The surface we are looking at is mostly helical: two stretches of helix and an adjoining loop, with charged and nonpolar side chains intermingled. It belongs to a bacterial enzyme, 5-carboxymethyl-2-hydroxymuconate Delta-isomerase, and our binder is a nanobody. Every structure and binding outcome here comes from computation, not measurement.

Here is the target: MPHLTFEYTVGHQPKIAFDELFARMHTVLAEVGRIEIGNCKSRATELKQFYIGDGAGESGFVHLEVRFLEGRSAGKKREIGLSLLELVRGCYAADVEASNVQITVEVRDIERAMYFKVPELGGDDR

And here is the starting nanobody: QVQLVESGGGLAQAGGSLRLSCAASGRTFSAYDMAWFRQPPGKEREFVAAGNAIKGKTYYADSVKGRFTISRDNAKNTVYLQMNSLKPEDTAVYYCAASGGDSILSPSDVQYWGQGTQVTVSS

Structure prediction before any mutation:
């Protein structure tokens, strides 16, 4: 049950429509993570109120959090995280080059016992 | 990370055809827009053709429209450039390119480059 949360500071929209970005991210999860695309849910949030470090700079940030059910190896999770980082970096090439944005990706497990859903269907939760 | 290797370049006569291939390595090829650029002798690298990863829409430089066709085969991790009706001004090093961003139209949009393959068209 992957959940993808894409946060970006105002003024730092990716160079791509969000529905296309999400489709590409889901493709990465399917091909690298063997995740069923139909289980992926993505959302983006523009951050109008933010603060970085001591507040001296004019840069922004982008943070992608990816959460899915536990059970994948650390190596597989690292591969997923790096693949997503490279995809997102492509959407910000000029801003990264100019040091206008910092991009981070975090991959987290969802504890299976603490994940609840409706409808409760038997099937592959990949 | 994506690695790109071009092949199929060589010598052609004006009016002839060549087909370039670009083999991609990496598990996420299908998530990337793919493009071809070229660098004519003594000139800067210029856009030739691009294909959108998800929607499959293609784009062409005016100088090659109707003569060149970009295509991709995700099962083989390969992008092609079919070049027909070749002209001497098509002489260049041709580069395969990829990006996770949209609309690869200039070198600054490119995330990954291939090594290049020489195409020479004699009159």
């Amino acid at each position: 049950m992957p959940h993808l949360t894409f946060e970006y500071t105002v003024g730092h929209q990716p160079k791509i429509a969000f529905d296309e970005l999400f489709a590409r991210m889901h493709t990465v999860l399917a091909e690298v993570g063997r995740i069923e695309i139909g289980n992926c849910k993505s959302r983006a949030t523009e951050l109008k109120q933010f603060y970085i470090g001591d507040g001296a700079g004019e840069s922004g940030f982008v943070h992608l959090e990816v959460r899915f059910l536990e059970g994948r190896s650390a190596g597989k999770k690292r591969e997923i995280g790096l693949s997503l980082l490279e995809l997102v970096r492509g959407c910000y090439a000029a801003d990264v080059e100019a040091s206008n944005v910092q991009i981070t990706v975090e991959v987290r497990d969802i504890e299976r016992a603490m994940y609840f859903k409706v409808p409760e269907l038997g099937g592959d939760d990949r | 990370q994506v690695q790109l290797v071009e092949s199929g370049g060589g010598l052609a006569q004006a009016g002839g055809s060549l087909r370039l291939s670009c083999a991609a390595s990496g598990r996420t090829f299908s998530a990337y827009d793919m493009a071809w650029f070229r660098q004519p002798p003594g000139k800067e690298r210029e856009f030739v053709a691009a294909g959108n990863a998800i929607k499959g829409k293609t784009y062409y430089a005016d100088s090659v429209k109707g003569r060149f066709t970009i295509s991709r085969d995700n099962a083989k991790n390969t992008v092609y450039l079919q070049m027909n009706s070749l002209k001497p001004e098509d002489t260049a090093v041709y580069y395969c390119a990829a990006s996770g961003g949209d609309s690869i139209l200039s070198p600054s949009d490119v995330q990954y480059w291939g090594q290049g393959t020489q195409v020479t068209v004699s009159s």

Numbering runs sequentially along each chain, without an antibody scheme. Each candidate adds swaps to the baseline, our best design so far, and is compared with it. At the outset, the nanobody cannot be placed on the target with confidence.

We begin with T28V in CDR1 and G100A in CDR3, which are predicted to make it bind better. A pose emerges, with the binder's Val28 against the target's Thr27, Val28 and Glu31, and its Ala100 on the target's Leu87. Both swaps add nonpolar surface, which plausibly helps, though we cannot divide the credit. This becomes the baseline.

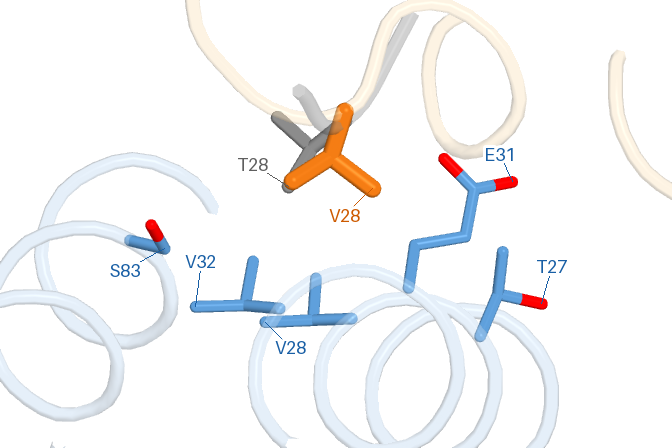
T28V near the target's Thr27, Val28 and Glu31, with the old side chain gray, the new one orange and target residues blue. The close-ups each come from a single predicted structure, whose polar contacts are dashed; the description keeps to bonds found in a majority of the models.

With R27K in CDR1 and I54V in CDR2, predicted binding goes down sharply. The binder's Arg27 rests on the target's Ser83, and its Ile54 on the target's Glu20, Ala23 and Arg24. Shorten both and there is no dependable pose, so no contacts to explain the loss. We keep the baseline.

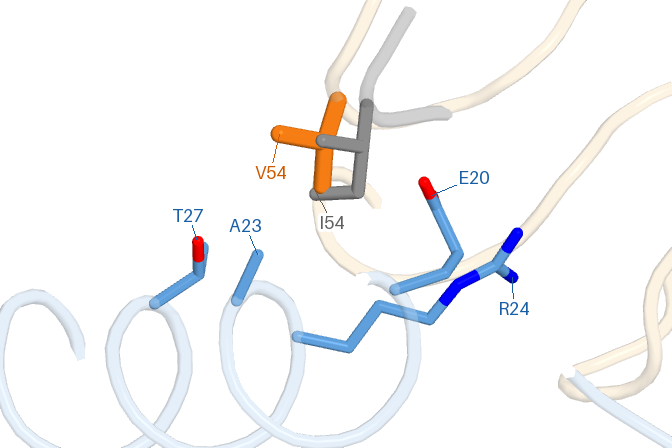
I54V beside the target's Glu20, Ala23 and Arg24.

If you make D102L and I104P in CDR3, expected binding goes up. The binder's Leu102 touches the target's Lys15 as Asp102 did, but without the backbone hydrogen bond. Position 104 has no lasting contact either way, while the binder's Arg27 picks up the target's Val32. Proline may stiffen the loop, but that is conjecture. Both swaps carry forward.

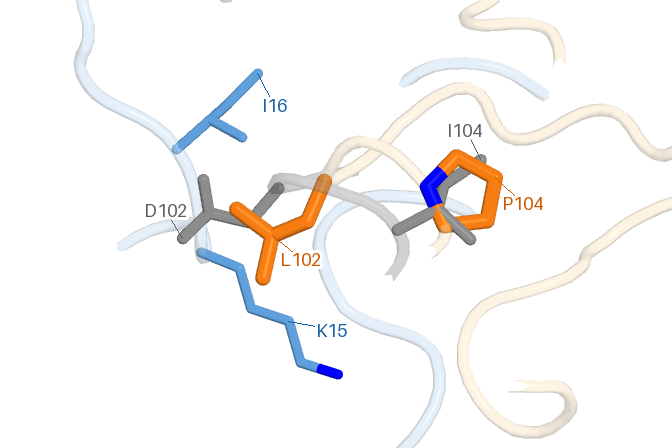
D102L and I104P with the target's Lys15 and Ile16.

Now F29Y in CDR1 and G101D in CDR3: the modelled hold is looser. Either ring at binder position 29 only grazes the target's Glu31. The binder's Gly101 brushes the target's Ile16, Gly90 and Cys91, whereas Asp101 presses against Ile16. A charge on that greasy side chain may be costly, though the swaps are not separated. The baseline stands.

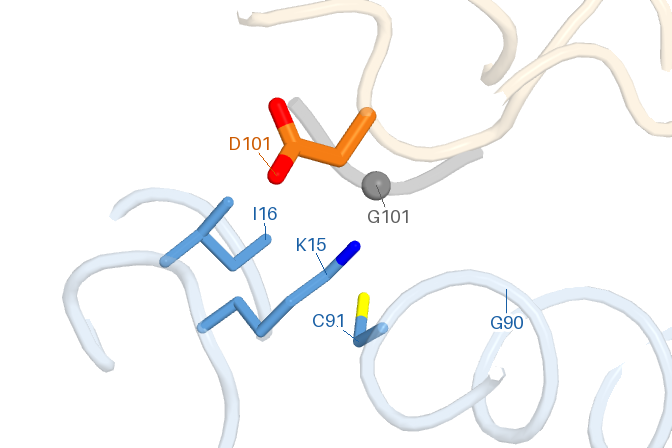
G101D near the target's Ile16, Gly90 and Cys91.

Introducing Y32D into CDR1 greatly decreases predicted affinity. The binder's Tyr32 only skims the target's Arg24, Glu86 and Leu87, yet with aspartate no reliable pose remains. A small acid is presumably a poor substitute for a broad ring beside a leucine and a glutamate. We drop it.

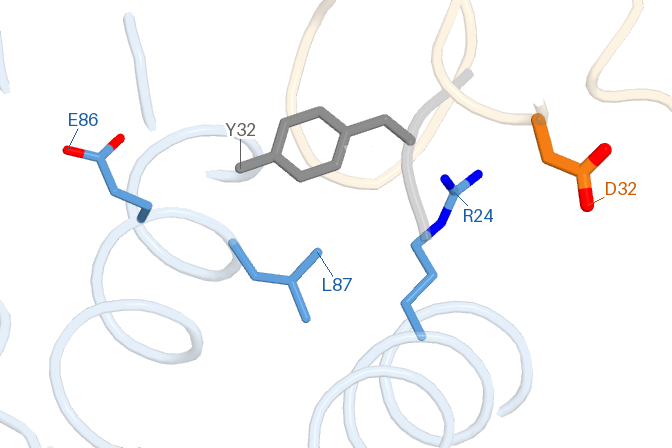
Y32D laid onto the earlier design's pose, with the target's Arg24, Glu86 and Leu87.

The CDR1 swaps R27K and F29S make the nanobody a better binder in the prediction. The binder's Arg27 touches the target's Val32 and salt-bridges to its Glu79; Lys27 instead sits near a like charge, the target's Lys76. Binder position 29 gives up its faint contact with the target's Glu31. Those changes hardly explain a gain, though the binder's Tyr32 now settles onto the target's Leu87. This is our new baseline.

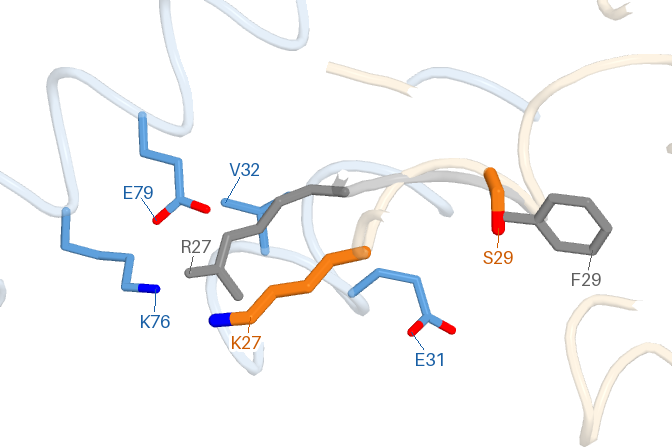
R27K and F29S with the target's Glu31, Val32, Lys76 and Glu79.

For Y32F with N52Y in CDR2, computed binding falls steeply. In the baseline, the binder's Tyr32 lies on the target's Leu87, and its Asn52 hydrogen-bonds to the target's Glu20. The candidate has no trustworthy pose. A bulky ring may not fit where the small amide did, but either swap could contribute. Neither stays.

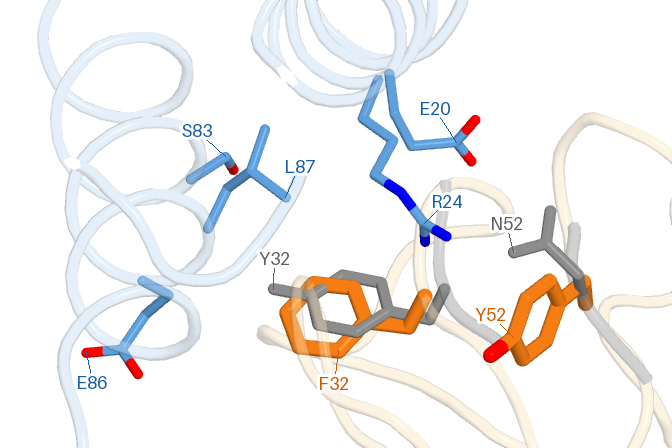
Y32F and N52Y near the target's Glu20, Arg24 and Leu87.

If you make V28G in CDR1, predicted binding goes up. The binder's valine was touching the target's Val28. Glycine trades that contact for a backbone hydrogen bond to the target's Glu31, and the binder's Ser29 gains one too. Removing the side chain apparently lets the loop turn its backbone toward the carboxylate. We adopt the glycine.

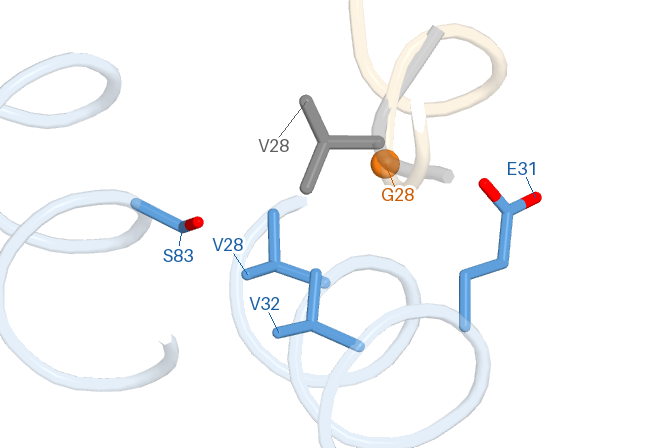
V28G beside the target's Val28 and Glu31.

Next, G28T with Q111H in CDR3, and the expected hold is looser. The binder's Thr28 leans on the target's Val28, and binder positions 28, 29 and 30 all lose their hydrogen bonds to the target's Glu31. The binder's His111 still meets the target's Gly90, but lacks glutamine's hydrogen bonds to Glu86, including the one to its backbone. The binder's Ala100 also leaves the target's Leu87. A new salt bridge from the binder's Lys55 to the target's Glu20 seems too little compensation, and the baseline holds.

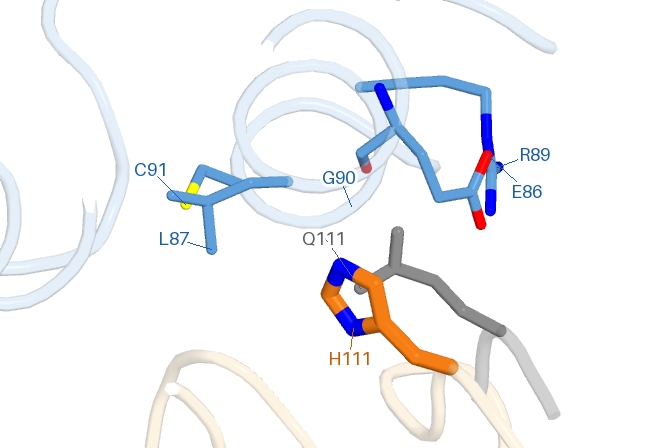
Q111H with the target's Glu86, Leu87 and Gly90.

Introducing Y32W and A100Q lowers predicted affinity by a large margin. Both binder positions keep touching the target's Leu87. The binder's Trp32 adds the target's Glu86, while its Gln100 reaches the target's Gly90 and Cys91 and hydrogen-bonds to Lys15 and Arg24. But the binder's Gln111 loses the target's Gly90 and Glu86 backbone, and its Tyr112 leaves Glu86. The extra bulk probably displaces these neighbours. We discard the pair.

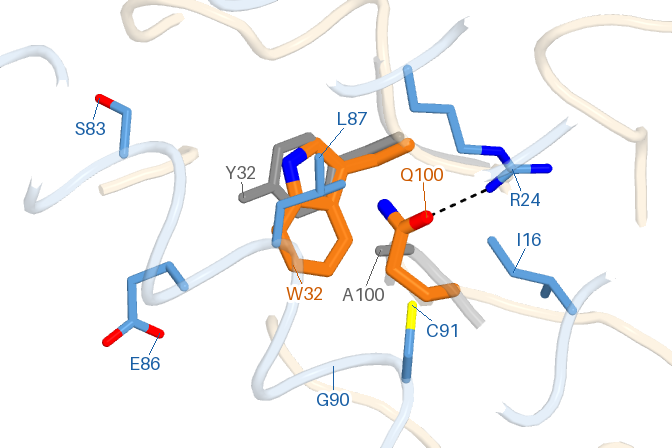
A100Q and Y32W among the target's Arg24, Glu86, Leu87, Gly90 and Cys91.

Together, I54V and G101A are predicted to make it bind better. The binder's Val54 covers the target's Glu20, Ala23 and Arg24, just as isoleucine did. Its Ala101 turns glycine's glancing contacts into firmer packing against the target's Lys15, a plausible source of the gain. Notice that I54V and R27K, unfavorable together earlier, are now both in the baseline, so context seems to matter.

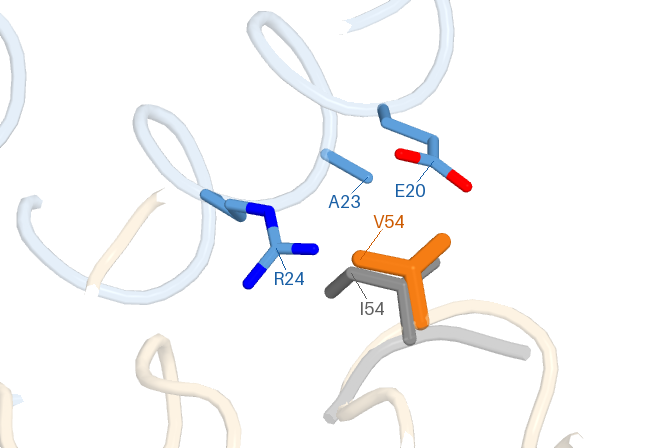
I54V against the target's Glu20, Ala23 and Arg24.

With Y32F alone, modelled binding goes down. The binder's phenylalanine lies on the target's Leu87 just as tyrosine does, so the contacts leave the value of the hydroxyl unexplained. Tyrosine stays.

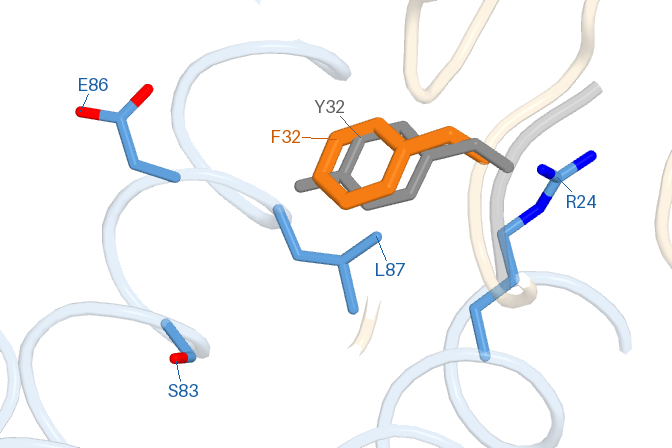
Y32F with the target's Arg24, Glu86 and Leu87.

If you make G28P and N52R, expected binding drops a long way. The binder's Pro28 touches the target's Glu31 and Val32, but has no backbone NH to donate, and glycine's hydrogen bond disappears. Its Arg52 replaces a hydrogen bond to the target's Glu20 with a salt bridge, yet brings positive charge near the target's Arg24. The binder's Ala31 loses its bond to that arginine, and its Lys27 moves off the target's Val32 and Lys76. Either swap could be responsible, and we keep neither.

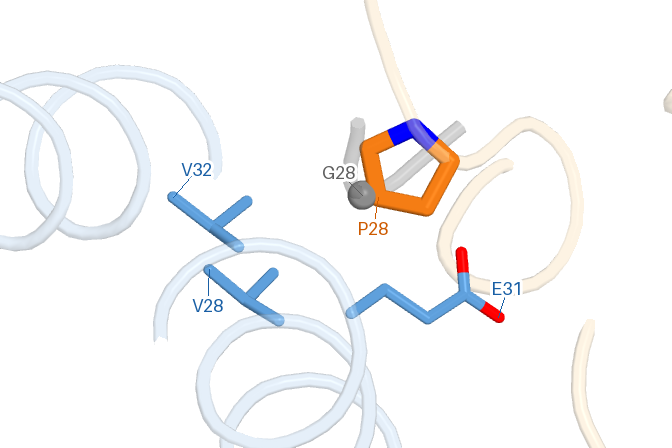
G28P beside the target's Val28, Glu31 and Val32.

Now Y32I: the predicted hold is much looser. The binder's ring on the target's Leu87 is gone, and no convincing pose is found. Isoleucine is nonpolar too, which suggests that the flat aromatic shape matters. The baseline is unchanged.

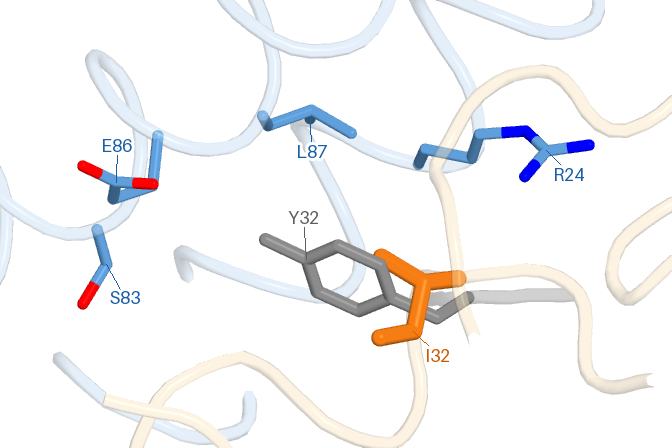
Y32I near the target's Arg24, Glu86 and Leu87.

Introducing S30V into CDR1 decreases computed affinity. The binder's Ser30 hydrogen-bonds to the target's Glu31; valine merely lies against Glu31 and Thr27. Nonpolar contact is likely a poor exchange for a hydroxyl beside a carboxylate, so serine stays.

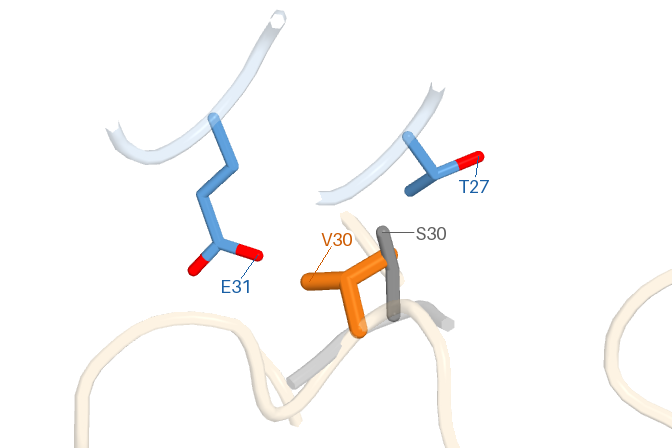
S30V with the target's Thr27 and Glu31.

That leaves the candidate that added I54V and G101A as the best overall: QVQLVESGGGLAQAGGSLRLSCAASGKGSSAYDMAWFRQPPGKEREFVAAGNAVKGKTYYADSVKGRFTISRDNAKNTVYLQMNSLKPEDTAVYYCAASAALSPLSPSDVQYWGQGTQVTVSS

Relative to the start, it carries R27K, T28G, F29S, I54V, G100A, G101A, D102L and I104P. It is predicted to bind far better, with moderate confidence in the interface.

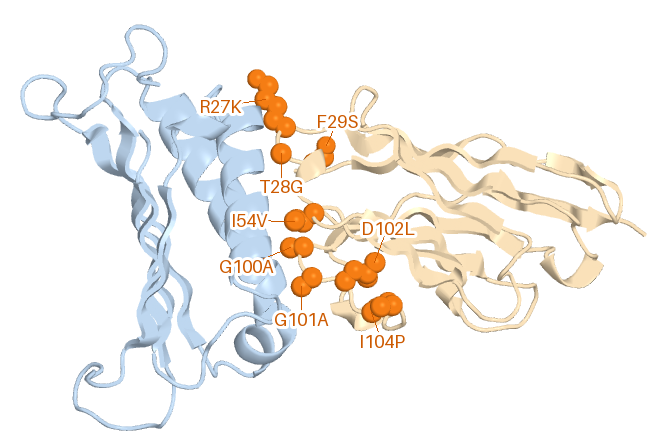
The whole final complex, target pale blue and binder pale orange, with side chains that differ from the start as orange spheres.

So what does this target want? At its Glu31, the predictions favor hydrogen-bond donors: the backbone of the binder's Gly28 and Ser29, and the hydroxyl of Ser30. Over its Leu87, they favor tyrosine at binder position 32, with a small alanine at 100.

Around the target's Arg24, the favored design offers a salt bridge from Asp33 and backbone hydrogen bonds from Ala31 and Ala100. Its CDR2 supplies Asn52 for the target's Glu20, nonpolar Val54 over Ala23, and Lys55 for Asp19. In CDR3, Ala101 and Asp109 meet the target's Lys15, while Gln111 and Tyr112 engage its Glu86. Several of these binder positions were never varied, so their roles rest on the modelled structure alone.

The predictions argue against replacing the binder's Tyr32, putting valine at 30, or restoring a side chain at 28. More tentatively, since these swaps came in pairs, they disfavor bulk at 52 and 100, an acid at 101 and histidine at 111. On this surface, they tend to favor small residues that let the loops lie close and keep their hydrogen bonds.